User: The target is a SAM-dependent methyltransferase from Betaproteobacteria.

Target sequence: MKLSAVPGITAMQADLEGDEWPLAGRMFDGIIVTNYLWRPRLPDVLAMLAPGGVLIYETFMLGNEAYGKPSSPDFLLRPGELREVAQAAGLREIAFEEGYTASPKPAMRQAICAARE

Starting antibody Fv, numbered sequentially along each chain: VH: EVKLQESGPGLVAPSQSLSITCTVSGFSLTSYDVNWVRQPPGKGLEWLGMIYATGSTNYNSALKSRLSISKDNSKSQVFLKMNSLQTDDTARYYCAREYNSMWEEYILYWGQGTSVTVSS VL: DIELTQSPASLAVSLGQRATISCRASKSVFDDGFNQLFWYQQKPGQPPKLLIYLASNLESGVPDRFWGSGSGTDFTLNIHPVEEEDAATYYCQHYIDPRYTFGAGTKLEIK

Predicted structure:
């Protein structure tokens, strides 16, 4: 990953599964999450979205074990799960999709775009 | 402590079926994948197949027509069944649990194995 | 399927010397940003034990006299200095979805 070499980007390595949330107290106008699922921390991720902010969340879902890793349900979204999580957090759903994707490699994925009013 | 223990018949006649039970402890079968690997005497390791935490299965293509892997999550048991045994199926049979994360998967924890001899 | 060829099939090394074991894959095992290659040690009468994961990472509790290197199709396991307890058979293994494949093994003997 070479994001730290791009002007305007600050890279931070952090344990997102540990006892303390590394971004506690931070608020963002836009959050993009890819290839990450740790259900105990989903509320913390959503809580960082500022009023008027937009969330894009995309990761693997059930069925992905047929194509590769991750294969454990601990790291695989259930059908509709991001939709349920966004609704429970009071976010407005802008877009949602799930299922098989062929590119960049075969996988089962789920994605949501949601906003905080 | 993660632990796996295989239990099988020891001796099986040719053309019969093999059934081996892997009893696990220290983890949930709903969270981790379990693999089966065998080793003929004096020879190398051969992957047989696996059962995912989800219950889906994947098999070595050369053996797929003869293999069935299943599990009972509530009893913490994984089952290997192999049909139409031949003498060259004589081996030590292992079950093994993966380390699983969002980005890494590999076999980490092995049982002690159970010896199966196919002989008349 | 991606085949793994280990060499040599066996070797004998004096205490304190360096052992080098090779594993060659028929196609690249680089996938998902990592070389999906693993090294296992198996002593007589015991199950295999993981030494190296993702080509070069040392598993917890494994002495640092073991190390792995290589990329793509060519990999090595090194042991230096060789000690008495290192007498074992060493296997490389790949995980290129949906399949695990082991090399034929390399037997290390202590002179």
């Amino acid at each position: 990953m070479k994001l730290s070499a791009v002007p305007g980007i600050t890279a931070m390595q952090a344990d997102l599964e540990g006892d303390e949330w590394p971004l506690a107290g931070r608020m963002f106008d836009g959050i993009i999450v890819t290839n990450y699922l740790w259900r105990p921390r989903l509320p913390d991720v959503l809580a960082m979205l500022a009023p008027g902010g937009v969330l894009i969340y995309e990761t693997f879902m059930l069925g992905n074990e047929a194509y590769g890793k991750p294969s454990s349900p601990d790291f695989l979204l259930r059908p509709g799960e991001l939709r349920e999580v966004a609704q429970a957090a009071g976010l407005r759903e802008i877009a949602f999709e799930e299922g098989y994707t062929a590119s960049p490699k075969p996988a089962m994925r789920q994605a949501i775009c949601a906003a905080r009013e | 402590e993660v632990k796996l223990q295989e239990s099988g018949p020891g001796l099986v006649a040719p053309s019969q079926s093999l059934s081996i039970t892997c009893t696990v402890s220290g983890f949930s079968l709903t969270s981790y994948d379990v693999n089966w690997v065998r080793q003929p005497p004096g020879k190398g390791l051969e992957w047989l197949g696996m059962i995912y935490a989800t219950g889906s299965t994947n098999y070595n293509s050369a053996l797929k027509s003869r293999l069935s892997i299943s599990k009972d999550n509530s009893k913490s048991q994984v089952f290997l069944k192999m049909n139409s045994l031949q003498t060259d199926d004589t081996a030590r049979y292992y079950c093994a649990r993966e380390y699983n994360s969002m980005w890494e998967e590999y076999i980490l924890y092995w049982g002690q194995g159970t010896s199966v001899t196919v002989s008349s | 399927d991606i085949e793994l060829t280990q060499s040599p099939a066996s070797l004998a090394v004096s205490l304190g010397q360096r052992a080098t074991i090779s594993c060659r894959a028929s196609k690249s095992v680089f996938d998902d940003g990592f070389n999906q290659l693993f090294w296992y040690q198996q002593k007589p009468g015991q199950p295999p034990k993981l030494l190296i994961y993702l080509a070069s990472n040392l598993e917890s509790g494994v002495p640092d006299r073991f190390w792995g290197s290589g990329s793509g199709t060519d990999f090595t396991l090194n042991i230096h200095p060789v000690e008495e307890e290192d007498a074992a058979t060493y296997y490389c293994q790949h995980y290129i979805d949906p399949r695990y494949t082991f090399g034929a093994g390399t037997k290390l003997e202590i002179k």

Reply: Every structure and change in binding described here is predicted, not measured.

User: What happens with heavy Asn100Phe, light Asp32Glu and light Asp97Met?

Reply: This variant strongly underperforms the starting design in silico. Originally, heavy Asn100 grazes target Ser71, Ser72 and Phe75, light Asp32 forms a salt bridge with target Lys105, and light Asp97 rests against target Gly68. The larger replacements may crowd the interface, but no reliable complex emerges to show it.

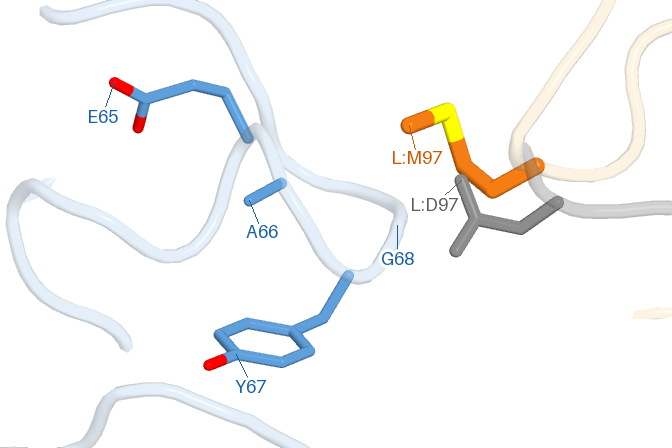
Light Asp97Met near target Glu65 through Gly68, with the old side chain gray, the new one orange and target residues blue. Here and below, any dashes link polar atoms that lie close in one sampled model; the text goes by what most predictions agree on, which may be fewer bonds.

User: What about heavy Ser31Arg with light Asp32Val?

Reply: The predicted effect is negative. Heavy Ser31, in CDR-H1, hydrogen-bonds to target Ser72 and Asp74. Valine cannot keep light Asp32's salt bridge, a possible cost, though the variant's placement is uncertain.

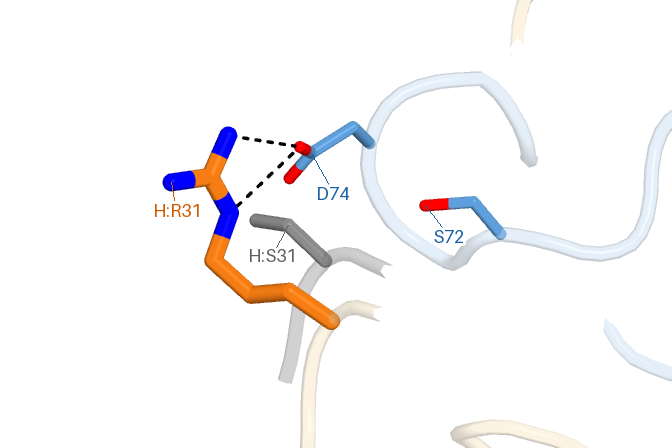
Heavy Ser31Arg beside target Ser72 and Asp74.

User: And heavy Tyr52Gln with heavy Asn100Thr?

Reply: They underperform by a wide margin in silico. Heavy Tyr52, in CDR-H2, lies against target Glu65 and Ser71 and hydrogen-bonds to the Glu65 backbone. Glutamine may be a poor substitute for that flat ring, but no dependable structure confirms this.

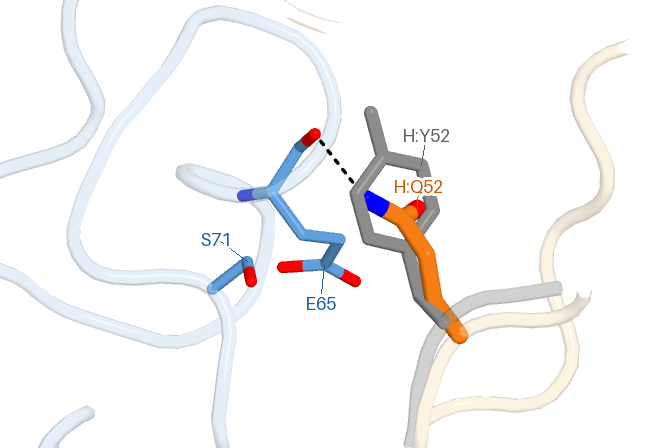
Heavy Tyr52Gln with target Glu65 and Ser71.

User: How do light Asp31Ser, Tyr95Arg and Asp97Trp fare?

Reply: The predicted effect is strongly negative, and the binding geometry is unresolved. Serine gives up light Asp31's salt bridge to target Lys105, while arginine puts positive charge where light Tyr95 brushes target Lys69. Either could hurt, as could tryptophan's bulk near target Gly68.

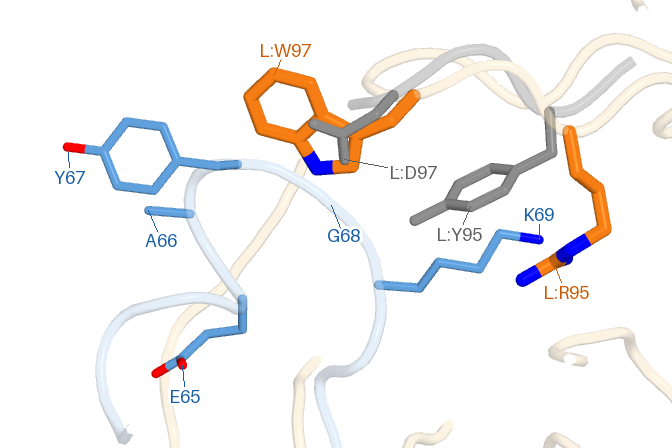
Light Asp97Trp and Tyr95Arg near target Glu65 through Lys69.

User: What of heavy Thr54Gly with light Asp31Asn?

Reply: This pair falls far short in silico, with no trustworthy pose. Heavy Thr54 hydrogen-bonds to target Glu65 and packs against it and target Pro73. Glycine removes that side chain, and asparagine removes the charge facing target Lys105, so both are plausible causes.

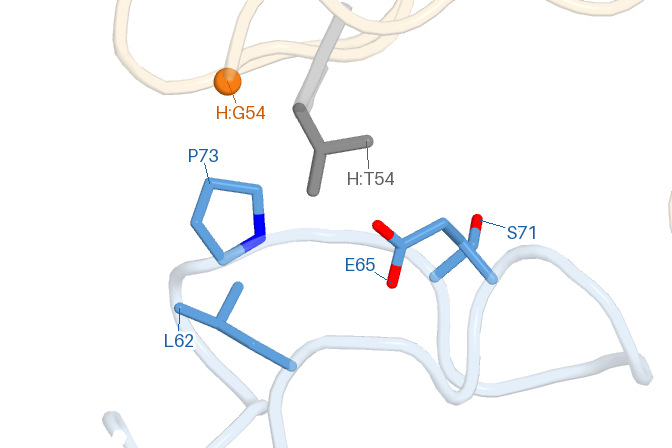
Heavy Thr54Gly with target Leu62, Glu65, Ser71 and Pro73.

User: What do heavy Ser101Glu and Met102Leu do?

Reply: Their predicted effect is sharply negative. In CDR-H3, heavy Met102 nestles among target Asn35, Tyr36, Leu37, Pro70 and Phe75, and heavy Ser101 skims the last two. Branched leucine may fit poorly, or glutamate may dislike the nonpolar surroundings; the model is too uncertain to say.

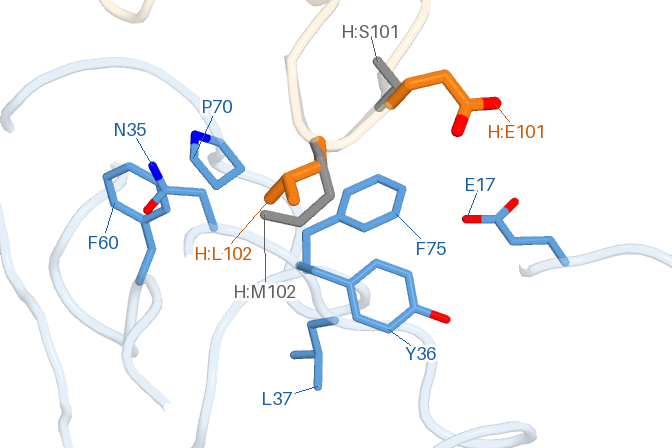
Heavy Met102Leu and Ser101Glu near target Asn35, Tyr36, Leu37, Pro70 and Phe75.

User: And heavy Met102Ile with heavy Trp103Ser?

Reply: The variant underperforms heavily in silico and has no convincing placement. Heavy Trp103 hydrogen-bonds to the backbone of target Asn35, which little serine probably cannot reach. Isoleucine also lacks methionine's flexibility.

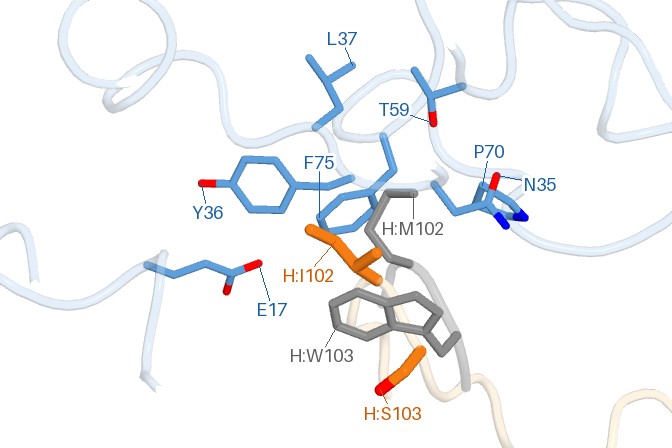
Heavy Met102Ile and Trp103Ser, overlaid on the earlier design's pose, near target Asn35, Tyr36, Leu37, Pro70 and Phe75.

User: How about heavy Ser56Leu with light Pro98Asn?

Reply: The predicted effect is positive, making this the current lead. Heavy position 56 trades a hydrogen bond to target Glu65 for packing against target Glu65 and Ala66. In CDR-L3, light Pro98 has no stable contact, whereas asparagine hydrogen-bonds to the target Glu65 backbone. Either the nonpolar cover or the new bond could account for the gain.

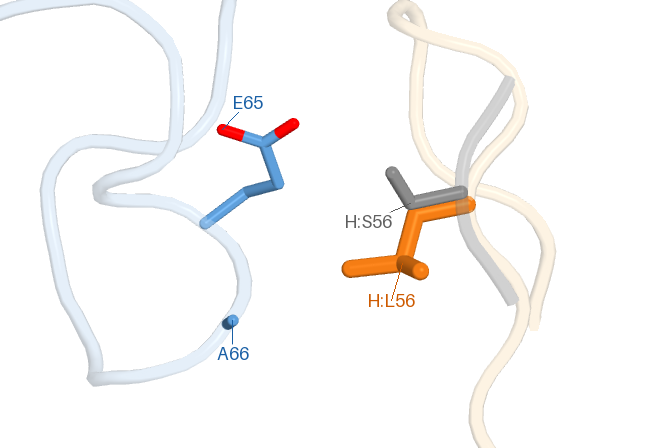
Heavy Ser56Leu beside target Glu65 and Ala66.

User: On that background, what about heavy Ser101Val and Glu104Asp?

Reply: They greatly underperform the current lead in silico. Both original residues make only glancing contact, heavy Ser101 with target Pro70 and Phe75, and heavy Glu104 with target Lys69. That does not explain the drop, and the new pose is unreliable.

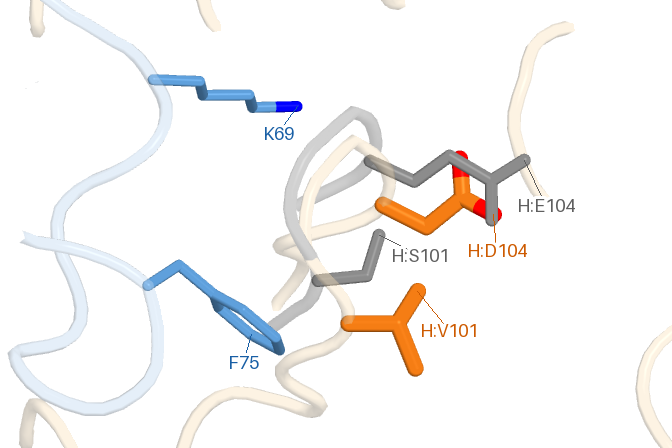
Heavy Ser101Val and Glu104Asp with target Lys69 and Phe75.

User: And heavy Met102Val, Trp103Tyr and Glu104Phe together?

Reply: A large negative effect is predicted, without a credible complex. In the current lead, heavy Met102 also reaches target Phe60, and heavy Trp103 leans on target Tyr36. Valine may underfill methionine's space, but the other mutations could matter as much.

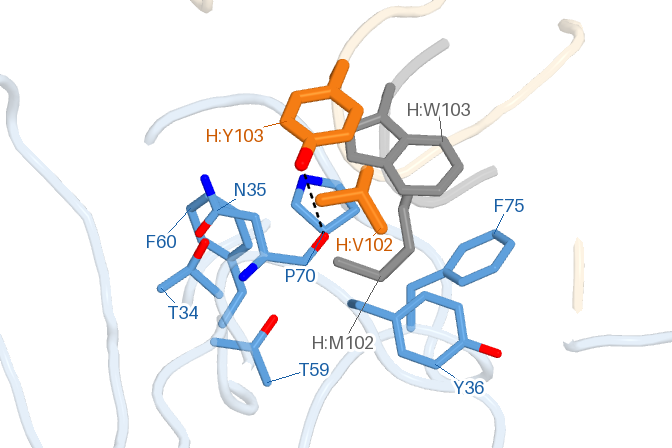
Heavy Met102Val and Trp103Tyr near target Asn35, Tyr36, Phe60, Pro70 and Phe75.

User: What does heavy Ser31Arg do alongside heavy Ala53Gly?

Reply: The predicted effect is neutral, so the current lead stays. Arginine keeps the main-chain hydrogen bond to target Ser72 and replaces serine's bond to target Asp74 with packing and a salt bridge. Glycine loses most of alanine's contact with target Pro73. These changes may cancel, or both may matter little.

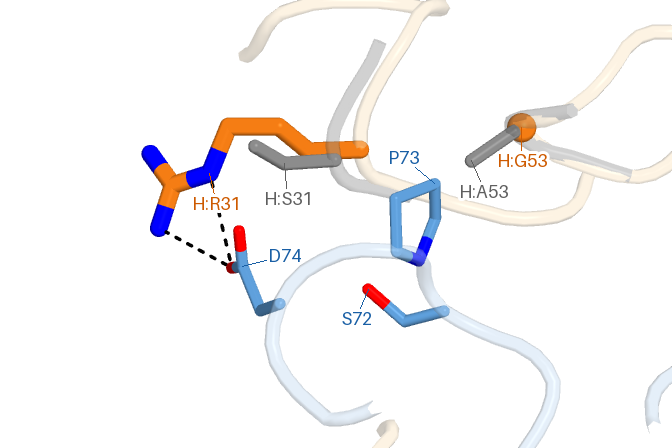
Heavy Ser31Arg and Ala53Gly with target Ser72, Pro73 and Asp74.

User: What about heavy Asp33Glu with heavy Trp103Asp?

Reply: In silico, this variant underperforms badly. Glutamate preserves heavy position 33's hydrogen bond to target Ser71, but heavy Asp103 merely grazes target Lys69, abandoning tryptophan's contacts with target Asn35 and Tyr36. Heavy Thr54 also leaves target Pro73, and heavy Glu105 loses its bond to the target Ser71 backbone. Losing the large ring seems the likelier cause.

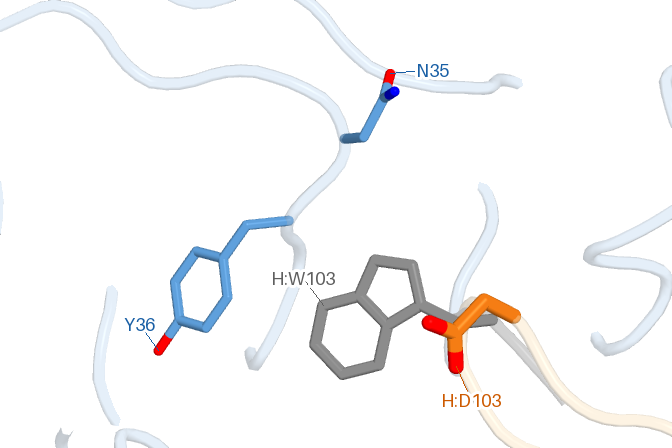
Heavy Trp103Asp beside target Asn35 and Tyr36.

User: How do heavy Asn100Gln and light Gln36Glu compare?

Reply: They outperform the current lead in silico and are carried forward. Heavy Asn100 packs against target Ser72, while the longer glutamine hydrogen-bonds to target Ser71. Light position 36 turns its hydrogen bond with target Lys69 into a salt bridge, and heavy Trp103 gains a main-chain bond to that lysine. These gains apparently outweigh light Asp32 losing its salt bridges to target Lys69 and Lys105.

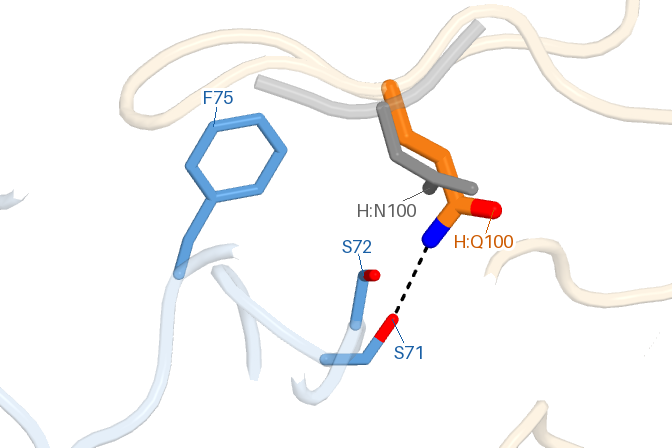
Heavy Asn100Gln with target Ser71, Ser72 and Phe75.

User: What happens with heavy Ala53Val and Glu105Trp?

Reply: The prediction is a strongly negative effect. Valine still touches target Pro73. Heavy Glu105, however, packs against target Lys69 and Pro70 and hydrogen-bonds to both the backbone and side chain of target Ser71; tryptophan keeps only the lysine contact. Heavy Ser31 loses its hydrogen bonds too, and heavy Thr54 leaves target Pro73, suggesting a shifted fit. New polar contacts from heavy Glu98 and Gln100 evidently fail to compensate.

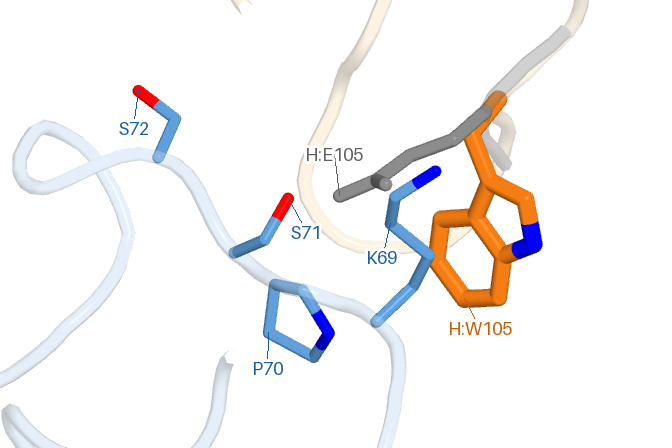
Heavy Glu105Trp beside target Lys69 through Ser72.

User: And heavy Asp33Asn, heavy Tyr52Phe and light Phe34Asp?

Reply: This combination outperforms the current lead in silico and replaces it. Heavy Asn33 keeps the bond to target Ser71 without a charge. Heavy Phe52 retains the ring's packing on target Glu65 and Ser71, dropping the hydroxyl's bond. Light position 34 has no lasting target contact before or after. Heavy Glu105 gains packing on target Ser71, while heavy Met102 loses target Phe60. These contacts do not clearly explain the gain, though a neutral residue may be cheaper to bury at heavy position 33.

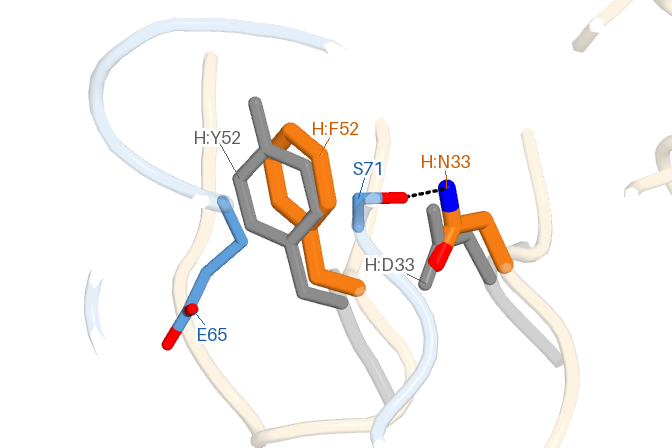
Heavy Tyr52Phe and Asp33Asn with target Glu65 and Ser71.

User: What about heavy Trp103Tyr with heavy Glu105Gly?

Reply: The variant underperforms substantially in silico. Tyrosine still bonds to the target Asn35 backbone but loses tryptophan's contacts with target Tyr36 and Lys69. Glycine forfeits glutamate's hydrogen bonds to target Ser71 and nearly all its packing. Heavy Gln100 also releases target Ser71, and heavy Met102 leaves target Leu37. CDR-H3 seems to loosen as a whole, despite light Tyr95 now packing against target Lys69.

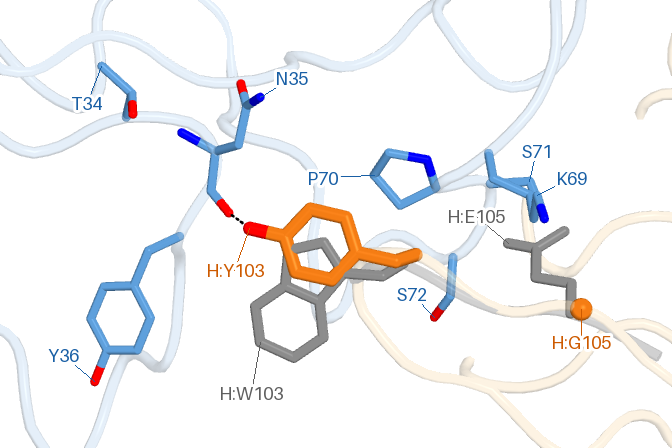
Heavy Trp103Tyr and Glu105Gly near target Asn35, Tyr36 and Lys69 through Ser72.

User: Which design is best overall?

Reply: The one carrying heavy Asp33Asn, Tyr52Phe, Ser56Leu and Asn100Gln with light Phe34Asp, Gln36Glu and Pro98Asn. It far outperforms the start in silico, and its interface is modelled with confidence.

Its sequence: VH: EVKLQESGPGLVAPSQSLSITCTVSGFSLTSYNVNWVRQPPGKGLEWLGMIFATGLTNYNSALKSRLSISKDNSKSQVFLKMNSLQTDDTARYYCAREYQSMWEEYILYWGQGTSVTVSS VL: DIELTQSPASLAVSLGQRATISCRASKSVFDDGDNELFWYQQKPGQPPKLLIYLASNLESGVPDRFWGSGSGTDFTLNIHPVEEEDAATYYCQHYIDNRYTFGAGTKLEIK

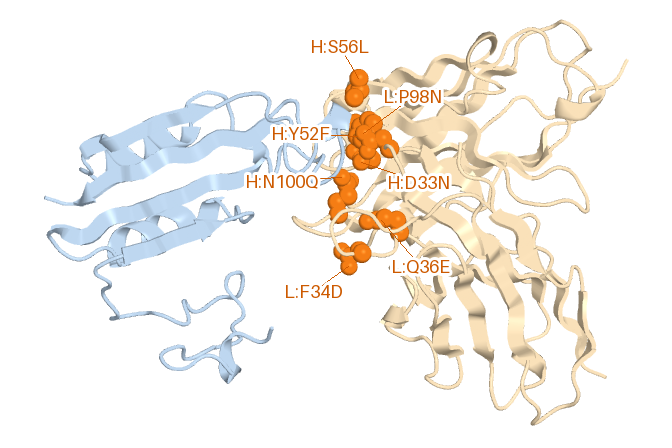
The final complex, with the target pale blue, the binder pale orange and side chains that differ from the start as orange spheres.

User: What does this target want from a binder?

Reply: The mutations come in groups, so each position's role is an inference. The predictions favor a CDR-H3 with flexible, nonpolar heavy Met102 among target Tyr36, Leu37, Pro70 and Phe75, and bulky heavy Trp103 against target Asn35 and Tyr36. Around target Ser71, they favor hydrogen-bonding side chains: heavy Asn33, Gln100 and Glu105.

Near target Glu65, they favor packing from heavy Phe52 and Leu56, with hydrogen bonds from heavy Thr54 and light Asn98. The target's lysines suit acidic partners, light Glu36 for Lys69 and light Asp31 for Lys105.

They argue against branched replacements for heavy Met102, smaller residues at heavy Trp103, and removing the carboxylate of heavy Glu105 or light Asp31. Every variant containing such a change is predicted to bind much more weakly.